# Side-chain preferences of a minibinder against a phosphohistidine phosphatase

The starting design was an 80-residue minibinder that laid two helices against a phosphohistidine phosphatase from Alphaproteobacteria, at a site formed mostly of loops. All structures and changes in binding described here were computed, and none was checked by experiment.

Target sequence: MRRLILLRHAKTEIWHEGLSDRDRKLVERGHQDAETVAAQLDAIGWAPDHALVSTARRTRETWRHVHEVFPACDVKLSDSLYLASVPTLTDLVAQAANACSTLIVIGHNPGLHDLAVAIMRKSGASDPRVARKLEEKLPTGTAVLFESDEDETFIPVHFRMTGWVRRKALLS

Starting binder sequence: GKEKEIMLEILNEILDELDEELENSENLAIFLYGVVKNSGLGEAEKRRRIRQIAEEHEKIQYKLEAKIKIVEDARKKLAQ

In silico complex, binder last:
């Protein structure tokens, strides 16, 4: 693995009584944002060849937009990714790293945010302004980008944060 | 130009903050719902408590969604 993409699912419908959290779906802005993030990944040449996706509806719907842009990317849907902790996420990334070049993980906060910050703190970041913003939060529909100089197993200190892609304004 | 791009970045940051506030309210409501569901209260009292939790979250939701709509509309106008 040389590239790791940590994508928080896009904007989700508001919880209400009687709605299962797993069944909460993307709102219209969420669908637009997921489409935009996928297009931006393509524009910068960050095509995933493997995806780890939580079984929640909001992560599966986010994945649908990514898969539309990258139809050759295979996927593993996993219940263990649902609201996963940092140790669980780390283990799943390490297992997948041996069989892919560019991994995308579509998951949930706080675990996904905590993992992204932990990697960045060990490896450093190319842009200190983006690093400071990531320390504060990982918004919905935001992908954090990590790259190693070598094709290797997942060793966090070797995966430097090169930036992030997120929802854009509706310009052009 | 550059001013337009800066303003759009600010509006995106405000949306991020409002989305997070709404998510925090949702997480609290879900947590309190679980506490009531797992309590030793009678079923009528559980239903009453759950309605109260839902009503408090709906008040916060209404205020935050109104702000989000204003910011989204401003972003759309700026993009035109």
């Amino acid at each position: 693995m040389r590239r790791l993409i940590l994508l928080r699912h896009a904007k989700t419908e508001i919880w209400h009584e009687g709605l299962s959290d797993r069944d909460r779906k993307l709102v219209e802005r969420g669908h637009q944002d997921a489409e935009t993030v996928a297009a931006q990944l393509d524009a910068i040449g960050w095509a995933p060849d493997h995806a780890l996706v939580s079984t929640a509806r909001r992560t599966r719907e986010t994945w649908r937009h990514v898969h539309e842009v990258f139809p050759a990317c295979d996927v593993k849907l996993s219940d263990s990714l649902y609201l996963a902790s940092v140790p669980t996420l780390t283990d799943l990334v390490a297992q997948a790293a041996n069989a892919c070049s560019t991994l995308i993980v579509i998951g949930h906060n706080p675990g996904l945010h905590d993992l992204a910050v932990a990697i960045m703190r060990k490896s450093g970041a190319s842009d200190p302004r983006v690093a400071r913003k990531l320390e504060e939060k990982l918004p919905t529909g935001t992908a954090v980008l990590f790259e190693s100089d070598e094709d290797e197993t997942f060793i966090p200190v070797h995966f430097r944060m090169t930036g992030w892609v997120r929802r854009k304004a509706l310009l052009s | 130009g550059k001013e337009k791009e800066i303003m759009l970045e600010i509006l995106n940051e405000i949306l991020d903050e409002l989305d997070e506030e709404l998510e925090n309210s949702e997480n609290l409501a879900i947590f309190l719902y679980g506490v009531v569901k797992n309590s030793g209260l009678g079923e009528a009292e559980k239903r009453r408590r759950i309605r109260q939790i839902a009503e408090e979250h709906e008040k916060i939701q209404y205020k935050l969604e109104a702000k989000i709509k204003i910011v989204e509309d401003a972003r759309k106008k700026l993009a035109q």

The binder's first helix made most of the contacts. Its Glu13, Asp16, Asp19, Glu23 and Glu26 formed salt bridges with target lysines and arginines, while its Leu22, Ile30 and Tyr33 rested on the target loop bearing Ile14 and Trp15. The second helix added contacts with target Ile14, Arg29 and Leu170. Below, residues belong to the binder unless assigned to the target.

## 1. Positions 17 and 22

Alanine in place of Glu17, with phenylalanine in place of Leu22, gave a large predicted loss against the starting design. Glu17 had grazed target Lys137, and Leu22 had rested on target Ile14. The larger ring may have fitted poorly, but no reliable pose emerged to show this.

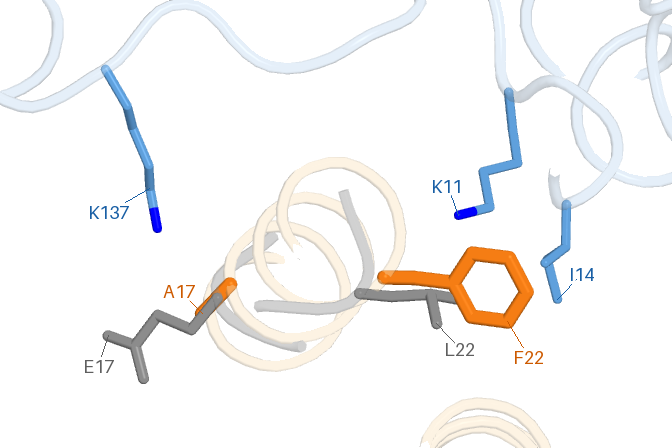
Phenylalanine in place of Leu22 and alanine in place of Glu17, overlaid on the earlier pose near target Ile14 and Lys137 (old side chains gray, new orange, target blue). In every panel, a dashed line is a polar contact in that particular model; the discussion ignores those that don't recur across predictions.

## 2. Positions 26 and 50

With tryptophan in place of Glu26 and serine in place of Ile50, the variant underperformed in silico. Glu26 had paired with target Arg24 and hydrogen-bonded to the backbone of target Trp15, whereas Ile50 only brushed target Glu17. The new pose was uncertain, although tryptophan could not have kept that salt bridge.

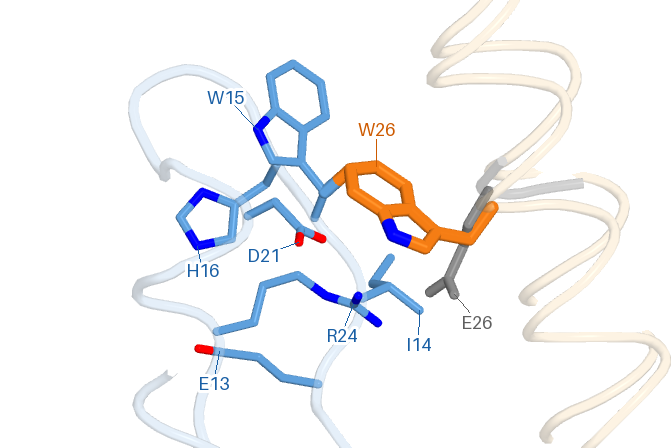
Tryptophan in place of Glu26, beside target Ile14, Trp15 and Arg24.

## 3. Positions 12 and 79

Leucine in place of Asn12 and isoleucine in place of Ala79 were together expected to reduce affinity. Asn12 had made a backbone hydrogen bond with target Arg167, and Ala79 had lightly touched target Leu170 and Leu171. Without a dependable pose, the loss remained unexplained.

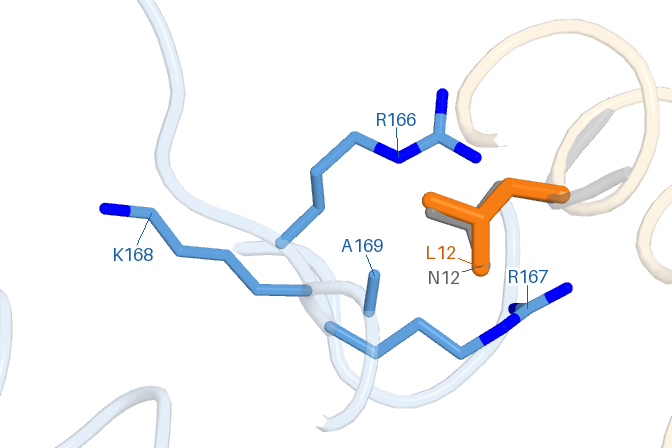
Leucine in place of Asn12, overlaid on the earlier pose near target Arg167 and Lys168.

## 4. Positions 17 and 26

The variant with aspartate in place of Glu17 and serine in place of Glu26 was predicted to bind far better. Asp17 formed a salt bridge with target Lys137, which the longer glutamate had scarcely contacted. Ser26 kept the hydrogen bond and packing with target Trp15 but released target Ile14 and Arg24.

Nearby, Glu23 switched from target Arg8 to target Arg24, Glu20 took up target Arg8, and Ile30 reached target Asp21. This wider charge pairing plausibly explained the gain, though neither replacement was tested alone. Both were carried forward in the best design so far.

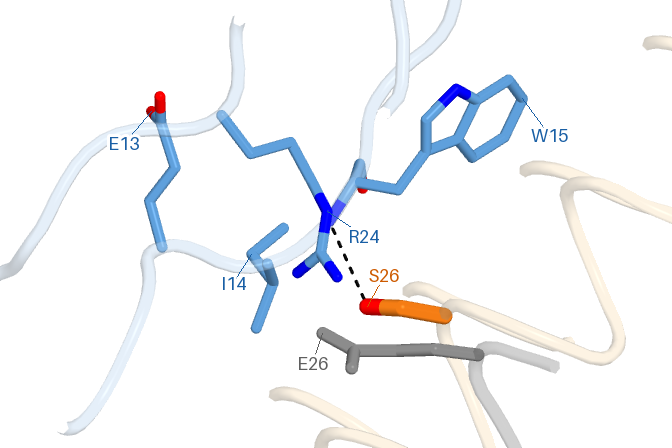
Serine in place of Glu26, beside target Ile14, Trp15 and Arg24.

## 5. Positions 16 and 29

Tryptophan in place of Asp16, with valine in place of Ala29, underperformed severely in silico. Asp16 had lain against target Pro139 and bridged target Arg166 and Arg167, while Ala29 had touched target Trp15. The variant could not be placed reliably, perhaps because both arginines lost an acidic partner.

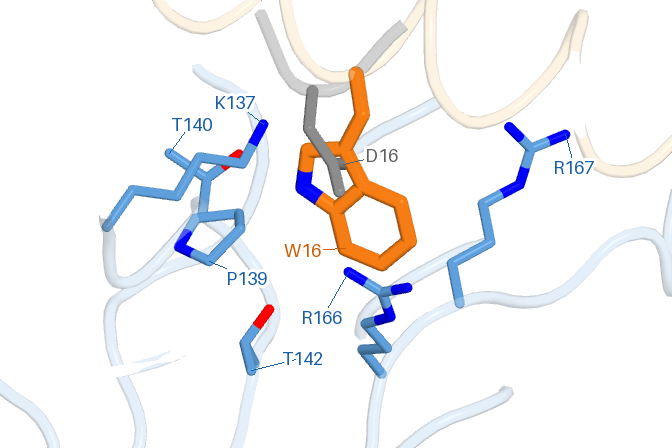
Tryptophan in place of Asp16, near target Pro139, Arg166 and Arg167.

## 6. Positions 16 and 19

Tyrosine in place of Asp16 and threonine in place of Asp19 brought a large predicted loss. The binder adopted a different pose, with Tyr16 hydrogen-bonded to target Lys11, Thr140 and Arg167, and Thr19 to target Lys11. These neutral contacts apparently could not replace the salt bridges of Asp16, or those of Asp19 with target Lys11 and Arg29.

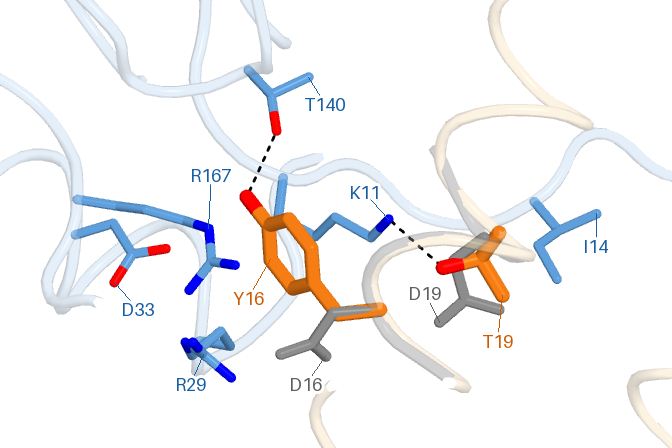
Tyrosine in place of Asp16 and threonine in place of Asp19, near target Lys11, Arg29 and Arg167, with the earlier binder overlaid on the variant's pose.

## 7. Positions 9 and 23

Alanine in place of Glu9, with arginine in place of Glu23, was expected to reduce affinity sharply. The glutamates had paired with target Lys133 and Arg24, respectively. No trustworthy pose resulted, and the new arginine may have been repelled by the basic surface.

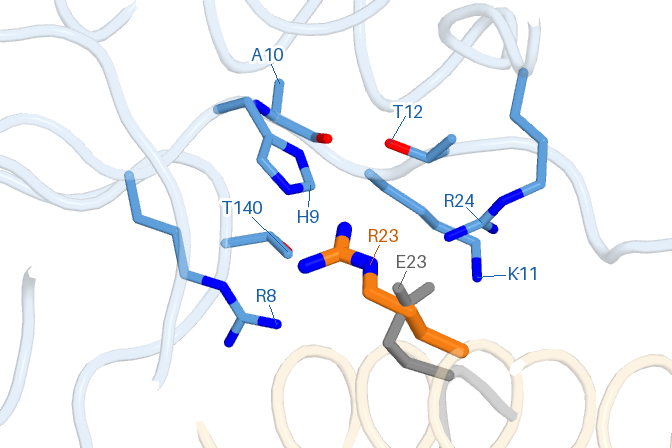
Arginine in place of Glu23, overlaid on the earlier pose near target Arg8 and Arg24.

## 8. Positions 12 and 30

With aspartate in place of Asn12 and phenylalanine in place of Ile30, the design was predicted to bind worse. Asp12 lost the backbone hydrogen bond with target Arg167. Phe30 spread beyond target Trp15 and Asp21 onto target Leu19, Ser20 and Arg24, but His57 lost its hydrogen bond to target Trp15, and Leu15 and Glu72 stopped packing against target Arg29. The ring's broader contact seemingly failed to compensate.

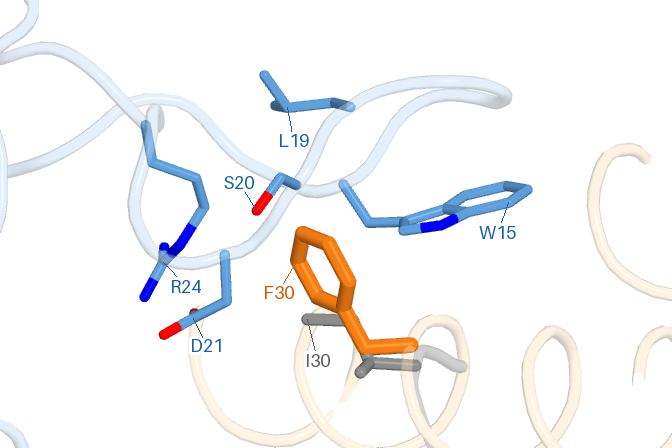
Phenylalanine in place of Ile30, among target Trp15, Leu19, Asp21 and Arg24.

## 9. Positions 13 and 23

Serine in place of Glu13 and tryptophan in place of Glu23 produced a steep predicted loss. The pose was unresolved, but removing the acids that had paired with target Lys133 and Arg24 was a likely cause.

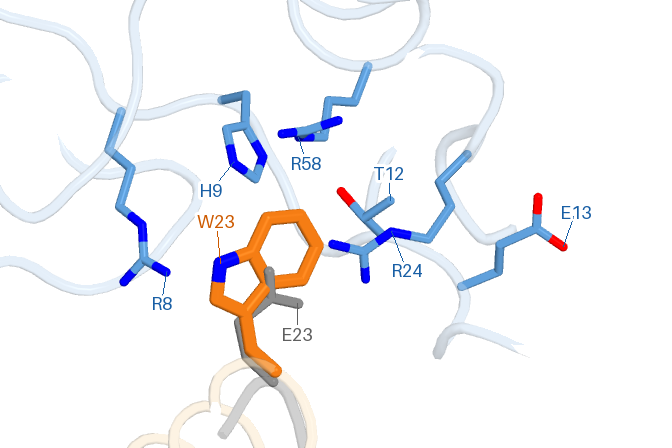
Tryptophan in place of Glu23, near target Arg8, Arg24 and Arg58.

## 10. Positions 19 and 26

The variant carrying arginine in place of Asp19 and glutamate in place of Ser26 was predicted to bind far worse. It had no convincing pose. Glutamate had been accommodated beside target Trp15 in the starting design, so suspicion fell more on the positive charge introduced near target Lys11 and Arg29, though both replacements may have contributed.

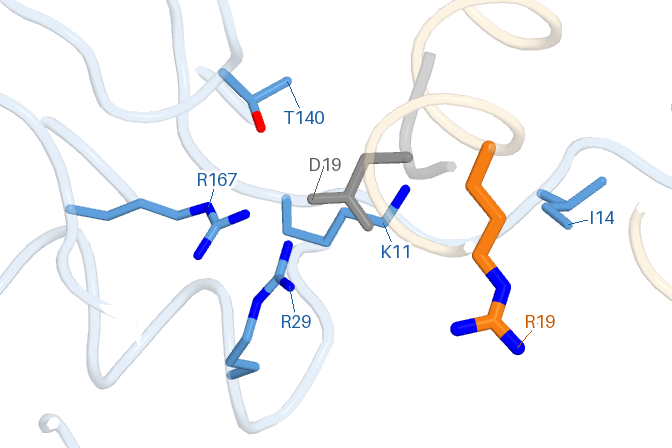
Arginine in place of Asp19, near target Lys11, Arg29 and Arg167.

## 11. Positions 13 and 19

Asparagine in place of Glu13, with leucine in place of Asp19, underperformed greatly in silico. Neither neutral side chain could sustain the former salt bridges to target Lys133, Lys11 and Arg29, which may explain why no reliable pose was found.

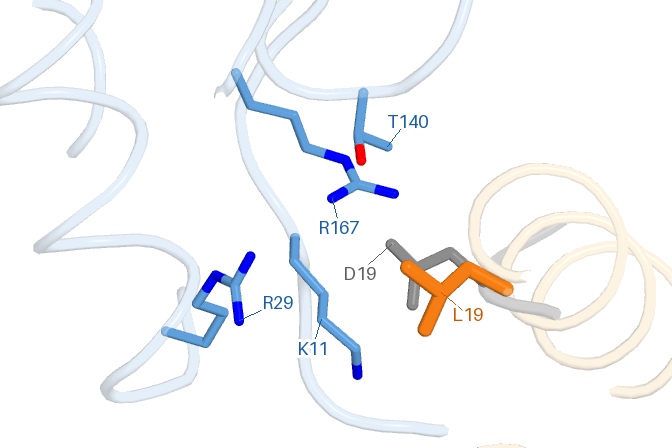
Leucine in place of Asp19, near target Lys11 and Arg29.

## 12. Positions 13 and 30

Glycine in place of Glu13 and valine in place of Ile30 gave a predicted loss. Gly13 exchanged the salt bridge with target Lys133 for a backbone hydrogen bond to target Lys137, and its flexibility may also have loosened the helix. Val30 still touched target Trp15 and Asp21, but Leu15 and Glu72 lost their hold on target Arg29.

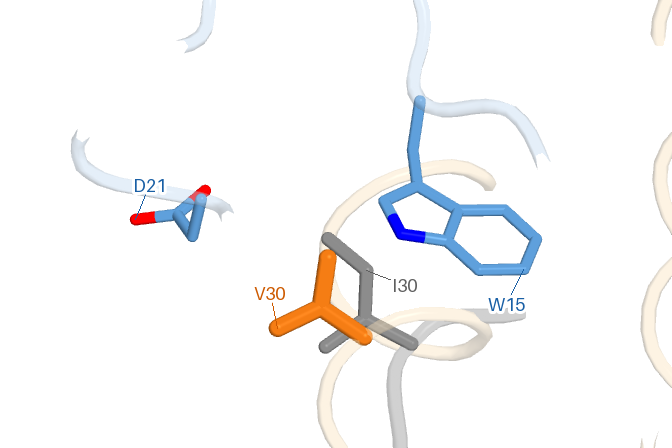
Valine in place of Ile30, beside target Trp15 and Asp21.

## 13. Positions 26 and 75

Aspartate in place of Ser26, with isoleucine in place of Arg75, left predicted affinity essentially unchanged. Asp26 kept the contacts with target Trp15, reached target Ile14 and paired with target Arg24. Ile75 removed a positive charge near target Arg167 and just grazed target Ala169. The contacts did not explain the absence of a gain, and the variant was set aside.

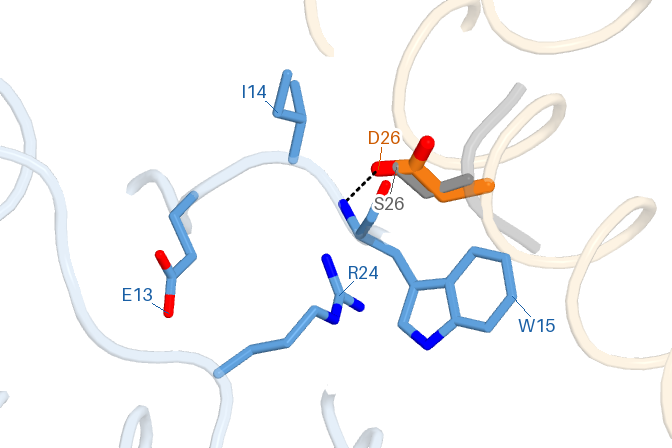
Aspartate in place of Ser26, beside target Ile14, Trp15 and Arg24.

## 14. Positions 19 and 61

Glutamate in place of both Asp19 and Gln61 was expected to reduce affinity. Glu19 paired with target Arg29 and Arg167 but no longer with target Lys11, while Glu61 preserved the contact with target Ile14. Leu15 and Glu72 ceased packing against target Arg29, suggesting that the longer acid at position 19 disturbed its neighbours.

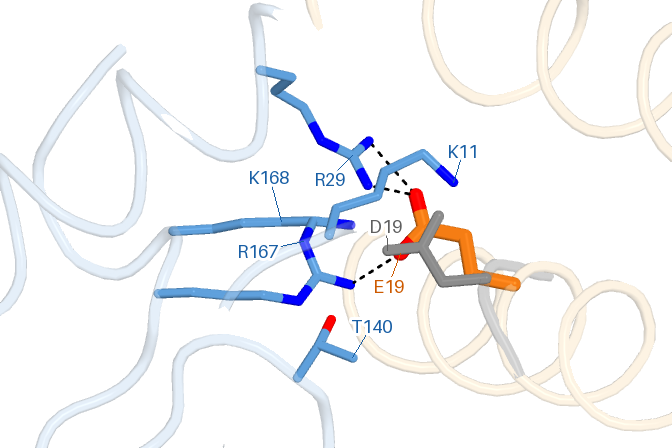
Glutamate in place of Asp19, near target Lys11, Arg29 and Arg167.

## 15. Positions 16 and 19

With isoleucine in place of Asp16 and glutamate in place of Asp19, the variant underperformed in silico. Ile16 lay against target Lys137 and Pro139 but could not pair with target Arg166 or Arg167. Glu19 again lacked the salt bridge to target Lys11, and Glu13 lost its own to target Lys133. Nonpolar contact appeared a poor substitute for charge pairing.

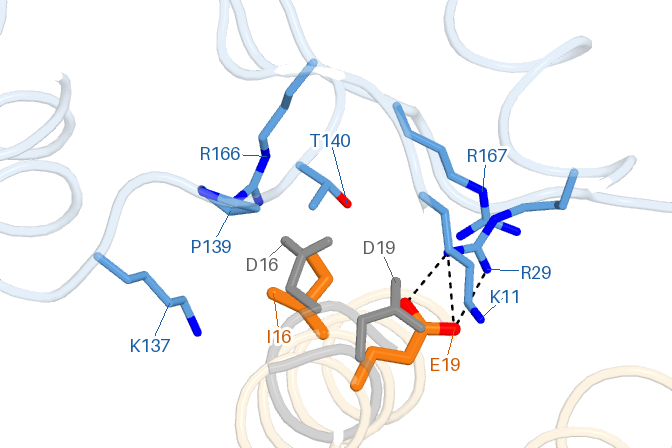
Isoleucine in place of Asp16 and glutamate in place of Asp19, near target Lys11, Arg29, Pro139 and Arg167.

## 16. Positions 15 and 68

Phenylalanine in place of Leu15 and histidine in place of Ile68 led to a predicted loss. Phe15 retained contact with target Arg29 but not target Arg167, and position 68 remained marginal. Glu13 parted from target Lys133 and Leu22 from target Ile14, possibly because the ring nudged the first helix.

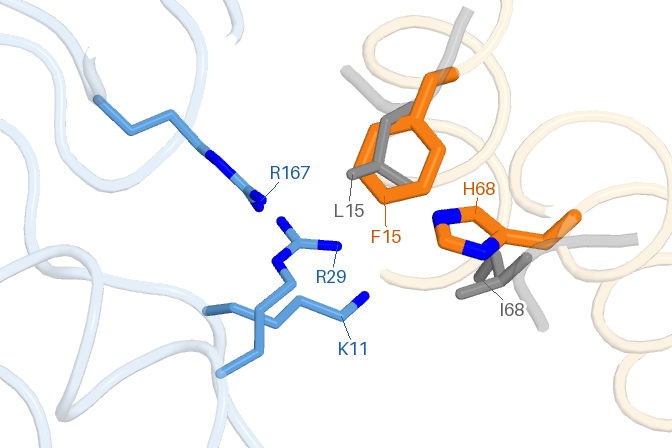
Phenylalanine in place of Leu15 and histidine in place of Ile68, near target Lys11, Arg29 and Arg167.

## 17. Positions 30 and 75

Methionine in place of Ile30, with isoleucine in place of Arg75, was expected to enhance affinity. Met30 kept the contacts with target Trp15 and Asp21, while the packing of Ser26 shifted from target Trp15 to target Ile14. Ile75 removed the like charge near target Arg167.

Reduced repulsion and the flexibility of methionine may both have helped, although Ile75 had brought no net gain alongside Asp26. This variant became the best design so far.

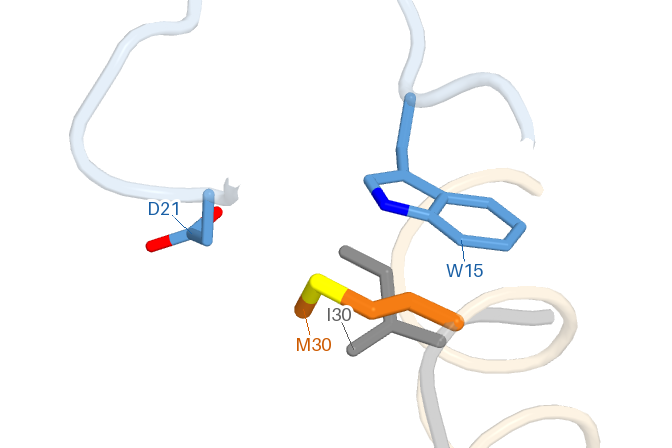
Methionine in place of Ile30, beside target Trp15 and Asp21.

## 18. Positions 13 and 30

With glutamine in place of Glu13 and leucine in place of Met30, the design was predicted to bind worse. Gln13 lost the salt bridge to target Lys133. Leu30 still met target Trp15 and Asp21, but Tyr33 came away from target Glu17. Either the missing charge or the altered packing could have been responsible.

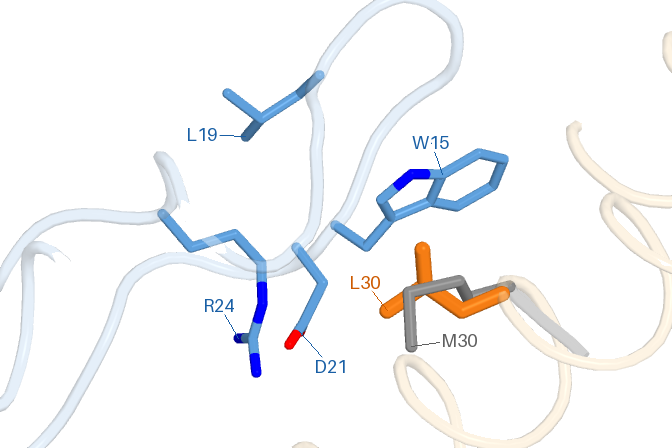
Leucine in place of Met30, beside target Trp15 and Asp21.

## The resulting design and the target's preferences

The best design overall was variant 17, which carried Asp17, Ser26, Met30 and Ile75. Its interface was modelled with confidence, and it was predicted to bind far better than the starting design.

Final binder sequence: GKEKEIMLEILNEILDDLDEELENSSNLAMFLYGVVKNSGLGEAEKRRRIRQIAEEHEKIQYKLEAKIKIVEDAIKKLAQ

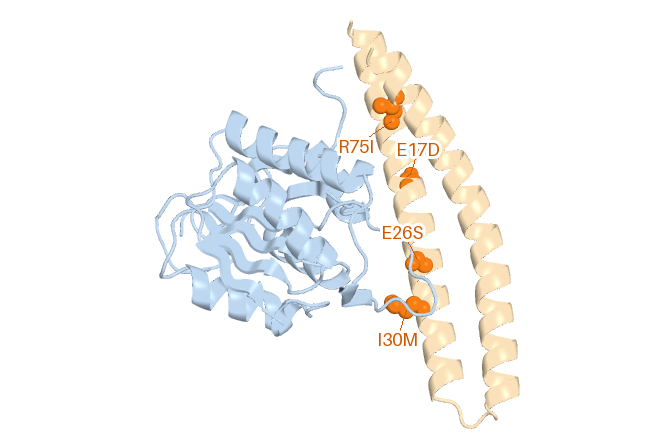
The final complex, with the target pale blue, the binder pale orange and side chains that differ from the start as orange spheres.

The predictions favored an acidic first helix facing the target's basic residues. Aspartates suited position 16 (target Arg166 and Arg167), position 17 (target Lys137) and position 19 (target Lys11, Arg29 and Arg167). Glutamates suited positions 9 and 13 (target Lys133), 20 (target Arg8), 23 (target Arg24) and, on the second helix, 72 (target Arg29). Asn12 and Leu15 supported the contact with target Arg167. Against target Ile14 and Trp15, the preferred surface combined Leu22, Met30, Tyr33 and Gln61 with a small hydrogen-bonding residue at position 26.

Because replacements came in pairs, these individual preferences remained inferences. With that limit, the predictions argued against removing or reversing the charges at positions 13, 16, 19 and 23, lengthening Asp19, introducing aromatic rings at positions 15, 22, 26 or 30 and, more tentatively, keeping a positive charge at position 75.